The starting design was a 118-residue nanobody set against a response regulator from the Parcubacteria group, covering a patch formed by two helices and their neighbouring loops. All structures and binding effects described here were computed, and none was measured.

Target sequence: MRKILIIEDEQMLANMYRDKLEREGLEVLTAATSEEGFQKAKAEKPDAILLDIILQNTNGLSFLWKKQDDPDIASIPVIAFSNFEDPKVKREALTLGACAYLLKTSHTPKDIVSQLKSCMLPENNPNENNPNN

Starting nanobody: QVQLVQSGGGLVQAGGSLRLSCAASVRFSSFFYIGWYRQAPGKQRELVADIFTYGRPYYADSGKGRFTISRDNAKNTVYLQMNRLKPEDTAVYYCHALVLVRGVRDAWGQGTQVTVSS

Numbering runs sequentially along each chain, without an antibody scheme. From CDR1, Phe32 lay against a largely hydrophobic target surface that included Ile53, Ile54, Phe84 and Val89, while binder Tyr33 hydrogen-bonded to target Asp86. Target Lys88 made a salt bridge with binder Asp50 and a hydrogen bond with framework Tyr37. The CDR2 aromatics Phe52 and Tyr54 rested on the helices, and Leu98, Leu100 and Val104 of CDR3 covered the loops. Each design was built on the best so far, called the reference, and compared with it.

## Design 1: CDR2

Binder Asp50 went to Tyr, Phe52 to Tyr and Tyr54 to Leu. Asp50 had paired with target Lys88, and the two rings had spanned the target's helices from Trp65 to Glu92. Predicted binding went down, and the reference stayed.

Tyr50 traded the salt bridge for packing on target Lys88 and a hydrogen bond to Arg91, and Tyr52 bonded to the Lys88 backbone. However, binder positions 32, 52 and 54 all lost target Leu61. The new hydrogen bonds probably did not repay the lost charge pair and hydrophobic contact.

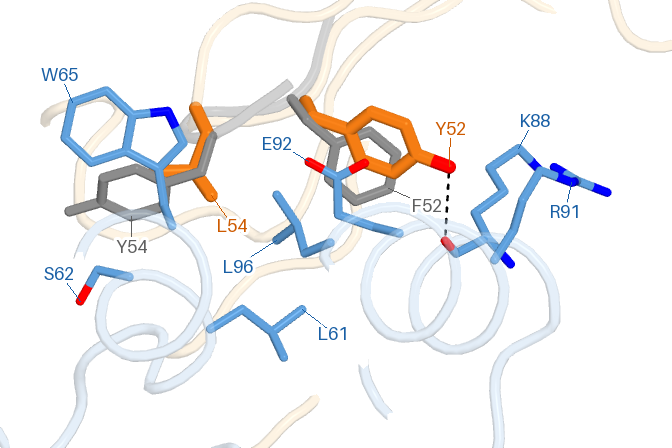
Tyr54 to Leu and Phe52 to Tyr near target Leu61, Trp65 and Lys88, with old side chains gray, new ones orange and target residues blue. These views use one predicted model apiece and draw its polar contacts as dashes; the discussion ignores those that don't recur across predictions.

## Design 2: positions 31 and 104

The binder changes were Phe31 to Thr and Val104 to Tyr. Phe31 had made a backbone hydrogen bond to target Asn59, and Val104 had touched target Ile54 and Phe84. The variant was predicted to bind far less strongly and was dropped.

It could not be placed reliably on the target. Threonine can make the same backbone bond, so crowding by the larger tyrosine is plausible, though unproven.

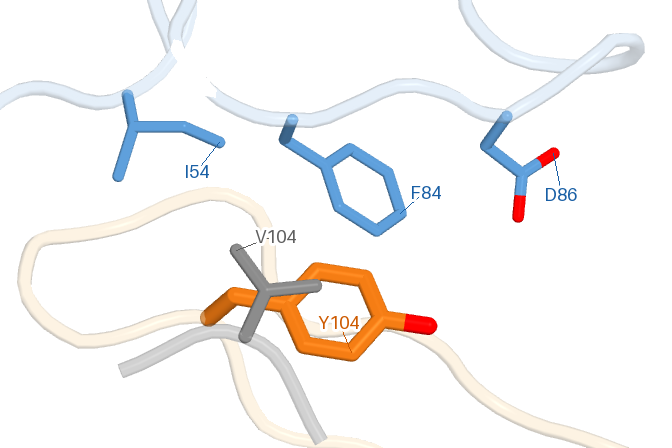
Val104 to Tyr beside target Ile54, Phe84 and Asp86.

## Design 3: CDR2 and CDR3

Binder Thr53 went to Gly, Leu100 to Gln and Arg105 to Glu. Leu100 had lain against target Ile54 and Asn59, Thr53 had grazed that asparagine, and Arg105 had no steady partner. The modelled complex appeared much less stable, and the changes were discarded.

No dependable arrangement emerged. A polar amide may have suited the target's isoleucine poorly, and glycine may have loosened CDR2.

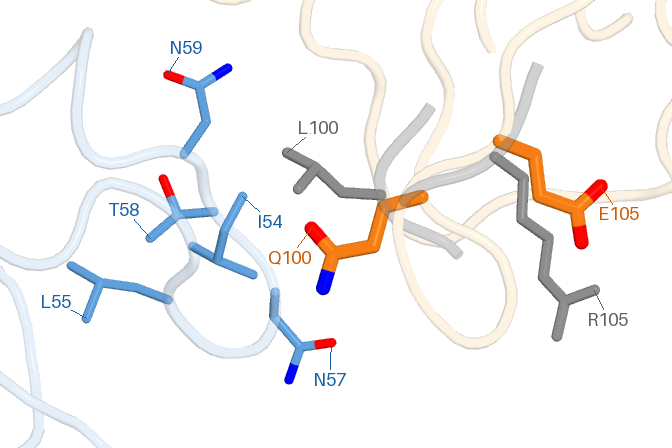
Leu100 to Gln and Arg105 to Glu, with target Ile54, Asn57 and Asn59.

## Design 4: CDR1 and CDR2

Binder Tyr33 went to Lys, Tyr54 to His and Gly55 to Pro. Tyr33 had contacted target Asp86, Lys88 and Val89; Tyr54 had covered target Asn59, Leu61, Ser62 and Trp65; Gly55 had made only glancing contact. All told, the variant was predicted to bind far more weakly and was set aside.

Its position was unresolved. Lysine could have repelled target Lys88, histidine offered less surface, and proline may have strained the turn.

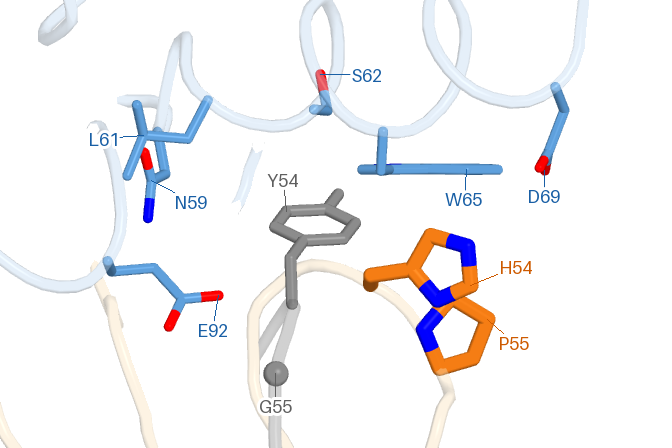
Tyr54 to His and Gly55 to Pro near target Leu61, Trp65 and Glu92.

## Design 5: positions 53, 100 and 102

Binder Thr53 went to Ser, Leu100 to Ile and Arg102 to Asn. Of the three, only Leu100 had made substantial contact, with target Ile54 and Asn59. Computed binding was stronger, and this became the reference.

Ile100 kept both partners and added target Asn57 and Thr58, while Asn102 brushed target Asn57 and Ser53 remained marginal. Broader coverage of this loop may have outweighed the contacts lost elsewhere, those of binder Phe32 and Phe52 with target Leu61 and of Val104 with target Ile54.

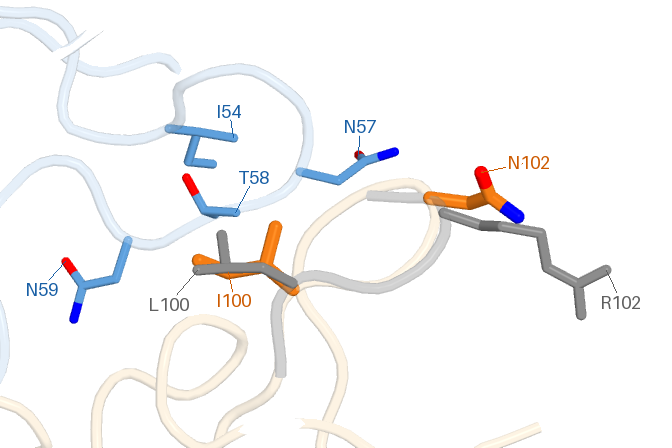
Leu100 to Ile and Arg102 to Asn along target Ile54, Asn57, Thr58 and Asn59.

## Design 6: CDR1 and CDR3

The binder took Ile34 to Met, Val104 to Ile and Arg105 to Glu. Val104 had rested on target Phe84, and the others had no persistent contact. Predicted binding fell, so the reference held.

Ile104 reached target Ile54 as well as Phe84, and binder Tyr54 gained target Leu96. Met34 and Glu105 still lacked steady partners. These contacts do not explain the decline.

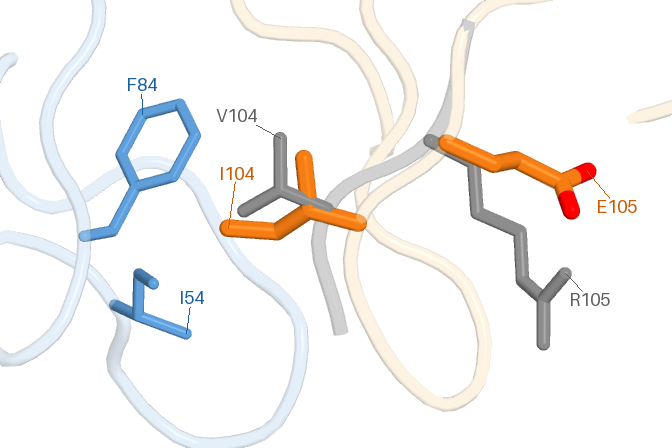
Val104 to Ile and Arg105 to Glu, with target Ile54 and Phe84.

## Design 7: positions 52, 54 and 98

Binder Phe52 went to Asn, Tyr54 to Glu and Leu98 to Asp. Phe52 had leaned on target Lys88 and Glu92, Tyr54 on the helix bearing target Trp65, and Leu98 on target Asp86. This variant was expected to bind much less strongly and was not kept.

No convincing complex formed in the model. Two rings were gone, and the new carboxylates probably sat badly on a surface already carrying Asp86 and Glu92.

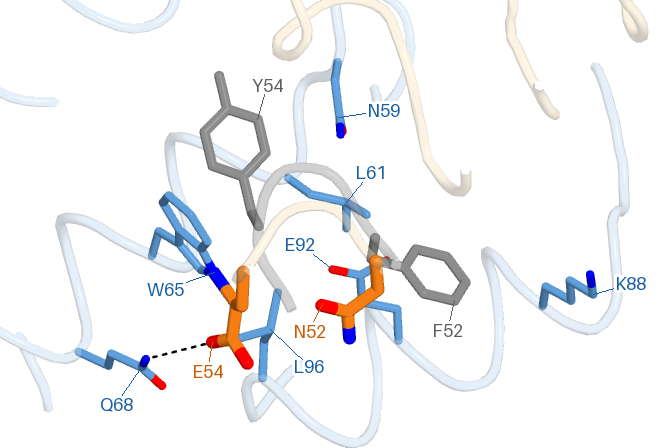
Tyr54 to Glu and Phe52 to Asn facing target Trp65, Lys88 and Glu92.

## Design 8: all three loops

Binder Phe31 went to His, Tyr54 to Gly and Ile100 to Tyr. All three had contacted target Asn59, with Tyr54 extending onto the adjacent helix and Ile100 along the loop. The computed complex appeared far less stable, leaving the reference unchanged.

Without a trustworthy placement, I can only suspect that glycine left the helix uncovered or that tyrosine crowded the loop.

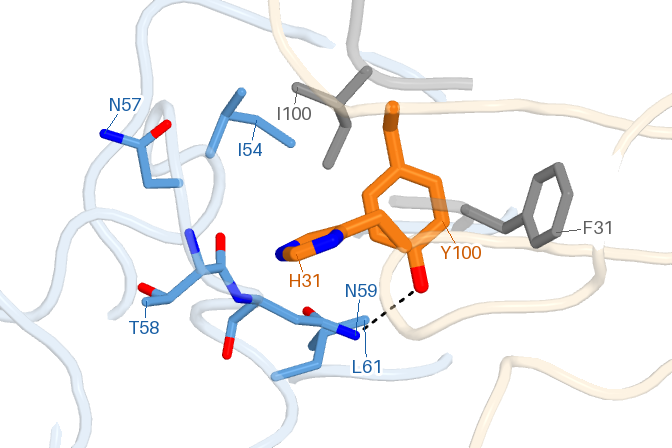
Ile100 to Tyr and Phe31 to His around target Ile54, Asn57 and Asn59.

## Design 9: either side of Tyr54

Binder Ser53 went to Tyr and Gly55 to Ala. They had only skimmed target Asn59 and Glu92, respectively. Overall, predicted binding was much weaker, and neither change was retained.

Tyr53 found no steady partner, Ala55 still skimmed target Glu92, and binder Tyr54 lost target Leu61. Larger neighbours may have shifted the turn that presented this ring, although the contact changes were modest for so large a drop.

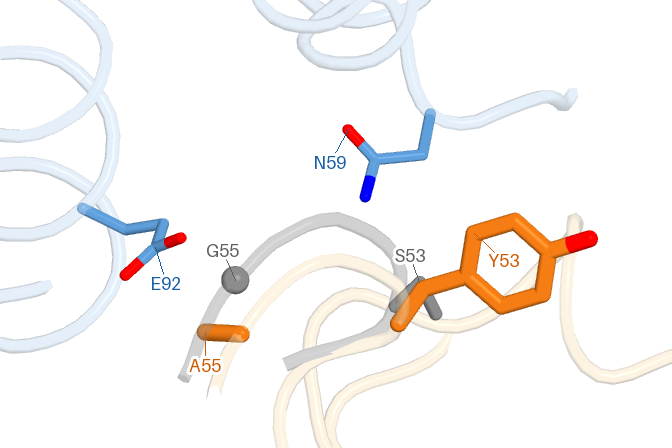
Ser53 to Tyr and Gly55 to Ala, with target Asn59 and Glu92.

## Design 10: positions 32 and 101

Binder Phe32 went to Leu and Val101 to Ile. Phe32 had touched target Ile53, Ile54, Asn59, Phe84 and Val89, whereas Val101 had no regular contact. Modelled binding afterwards was far weaker, and the reference stood.

Leu32 kept only target Ile54 and Asn59, and binder Ile100 lost target Asn57 and Thr58, despite some gains elsewhere. Since Ile101 remained unengaged, the likeliest reading is that leucine could not span the hydrophobic patch as the ring had.

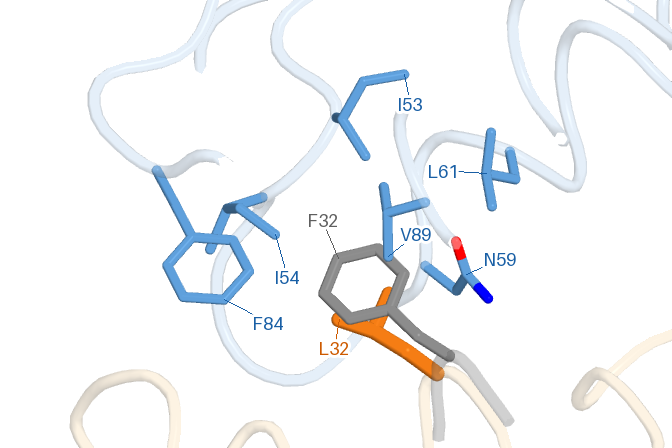
Phe32 to Leu among target Ile53, Ile54, Phe84 and Val89.

## Design 11: positions 31 and 57

Binder Phe31 went to Met and Pro57 to Ile. Phe31 had made its backbone bond to target Asn59, while Pro57 had no stable contact. Predicted binding went up, and both changes entered the reference.

Met31 only brushed target Asn59, and Ile57 found no lasting partner. Binder Tyr54 gained target Leu96, while Tyr33 lost its packing on target Asp86 but kept the hydrogen bond. The contacts offer no clear explanation; the loops may have settled differently.

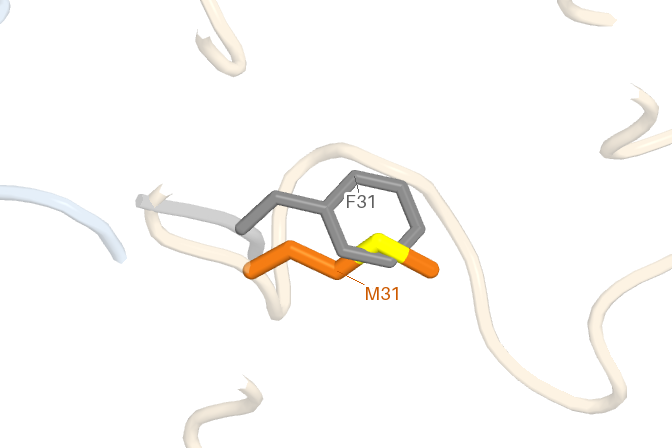
Phe31 to Met, with no target residue close enough to be drawn.

## Design 12: positions 33, 50 and 53

Binder Tyr33 went to Arg, Asp50 to Arg and Ser53 to Gly. In the reference, Tyr33 and Ser53 had hydrogen-bonded to target Asp86 and Asn59, respectively, and Asp50 had paired with target Lys88. The variant was predicted to bind far less strongly and was abandoned.

It had no well-defined position on the target. Removing the salt bridge and putting two positive charges near the lysine probably turned attraction into repulsion.

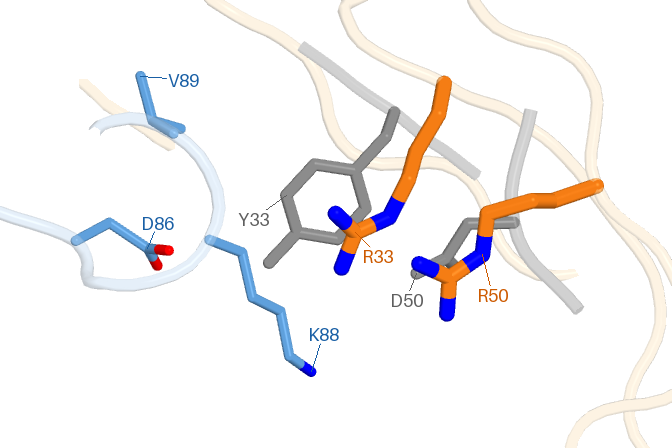
Tyr33 to Arg and Asp50 to Arg near target Asp86, Lys88 and Val89.

## Design 13: positions 29, 33 and 52

Binder Ser29 went to Leu, Tyr33 to Phe and Phe52 to Trp. Ser29 had grazed target residues 57 to 59, Tyr33 had engaged target Asp86, Lys88 and Val89, and Phe52 had lain on target Lys88 and Glu92. The modelled complex appeared more stable and became the reference.

Trp52 added target Val89, Phe33 kept only target Lys88, and Leu29 stayed peripheral. The hydrogen bonds from binder positions 33 and 37 disappeared. The broader indole may have more than compensated, but its contribution was not isolated.

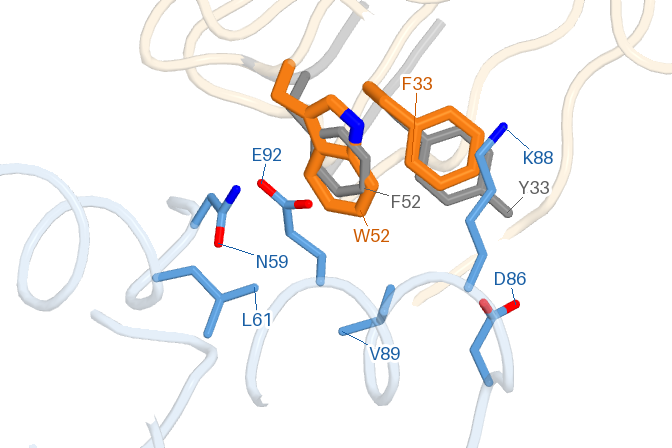
Phe52 to Trp and Tyr33 to Phe beside target Asp86, Lys88, Val89 and Glu92.

## Design 14: positions 56, 98 and 100

Binder Arg56 went to Tyr, Leu98 to Asn and Ile100 to Gln. By now Arg56 lay against target Trp65 and formed a salt bridge with Glu92; Leu98 touched target Asp86, and Ile100 target residues 57 to 59. Taken together, the changes greatly weakened predicted binding and were dropped.

No reliable geometry was obtained. Losing a charge pair while making two nonpolar contacts polar was the likely cost.

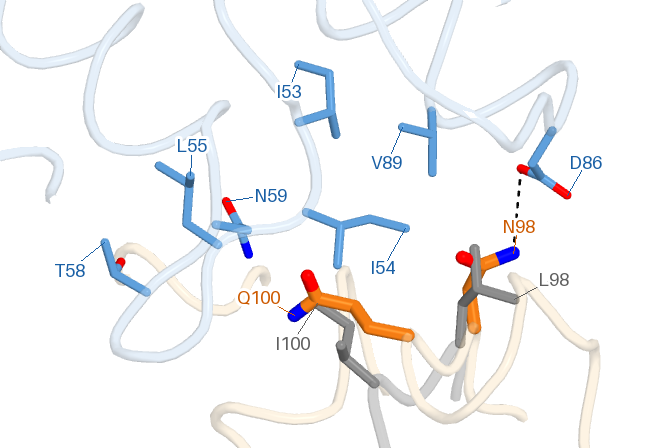
Ile100 to Gln and Leu98 to Asn near target Ile54, Asn59 and Asp86.

## Design 15: positions 33, 52 and 104

Binder Phe33 went back to Tyr and Trp52 back to Phe, alongside Val104 to Ile. Both rings had touched target Lys88, Trp52 also reaching target Val89 and Glu92, and Val104 had met target Phe84. Computed binding was much weaker, so the reference remained.

Tyr33 did not recover its hydrogen bond, and Phe52 kept only target Glu92. Ile104 added target Ile54, and binder Ser30 bonded to the target's Asn57 backbone. However, the Asp50 salt bridge broke, Phe32 lost target Phe84, and Leu98 lost target Asp86. The binder seems to have shifted, and Ile104 could have shared responsibility with the reversions.

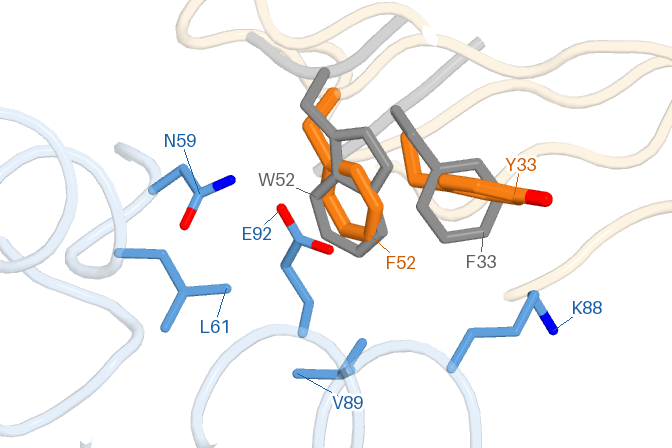
Trp52 to Phe and Phe33 to Tyr, with target Lys88, Val89 and Glu92.

## Design 16: positions 29, 32 and 50

Binder Leu29 went to Tyr, Phe32 to Gln and Asp50 to Trp. Leu29 had sat at the rim, Phe32 against target Ile53, Asn59, Phe84 and Val89, and Asp50 opposite target Lys88. Predicted binding dropped sharply, and the reference was kept.

The variant could not be positioned with confidence, plausibly because it gave up both the central hydrophobic ring and the lysine's charge partner.

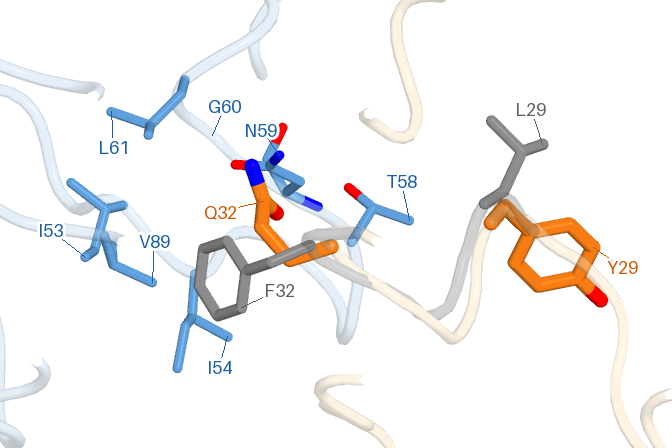
Phe32 to Gln and Leu29 to Tyr, laid onto the earlier design's pose near target Ile53, Asn59 and Val89.

## What the target wants

Design 13 was the best overall, with far stronger predicted binding than the start. It carried Leu29, Met31, Phe33, Trp52, Ser53, Ile57, Ile100 and Asn102, accumulated through designs 5, 11 and 13.

Final nanobody: QVQLVQSGGGLVQAGGSLRLSCAASVRFLSMFFIGWYRQAPGKQRELVADIWSYGRIYYADSGKGRFTISRDNAKNTVYLQMNRLKPEDTAVYYCHALVIVNGVRDAWGQGTQVTVSS

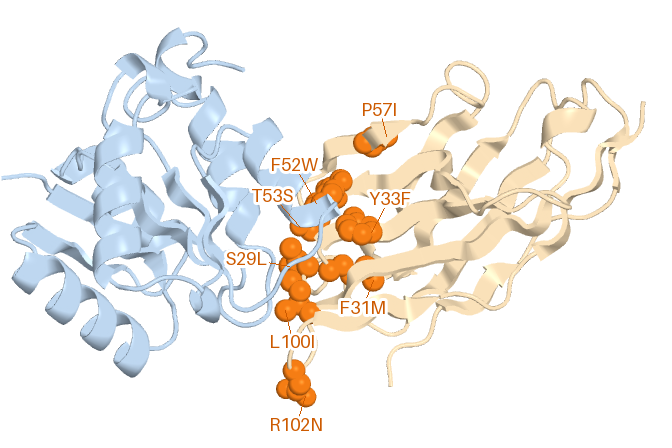
The final complex, with the target pale blue, the binder pale orange and side chains that differ from the start as orange spheres.

The predictions favored an aromatic core on the binder: Phe32 against target Ile53, Phe84 and Val89; Phe33 and Trp52 along target Lys88; and Tyr54 across target Leu61, Trp65 and Leu96, with a hydrogen bond to Glu92. Complementary charges flanked it, binder Asp50 pairing with target Lys88 and binder Arg56 with target Glu92. In CDR3 they favored aliphatic side chains, with Leu98 on target Asp86, Ile100 along target residues 57 to 59 and Val104 on target Phe84.

They disfavored designs that replaced the core rings with smaller or polar residues, put positive charge near target Lys88, made binder positions 98 or 100 polar, or enlarged positions 53, 55 or 104. Because every design combined changes, these preferences are better supported as combinations than as rules for single residues.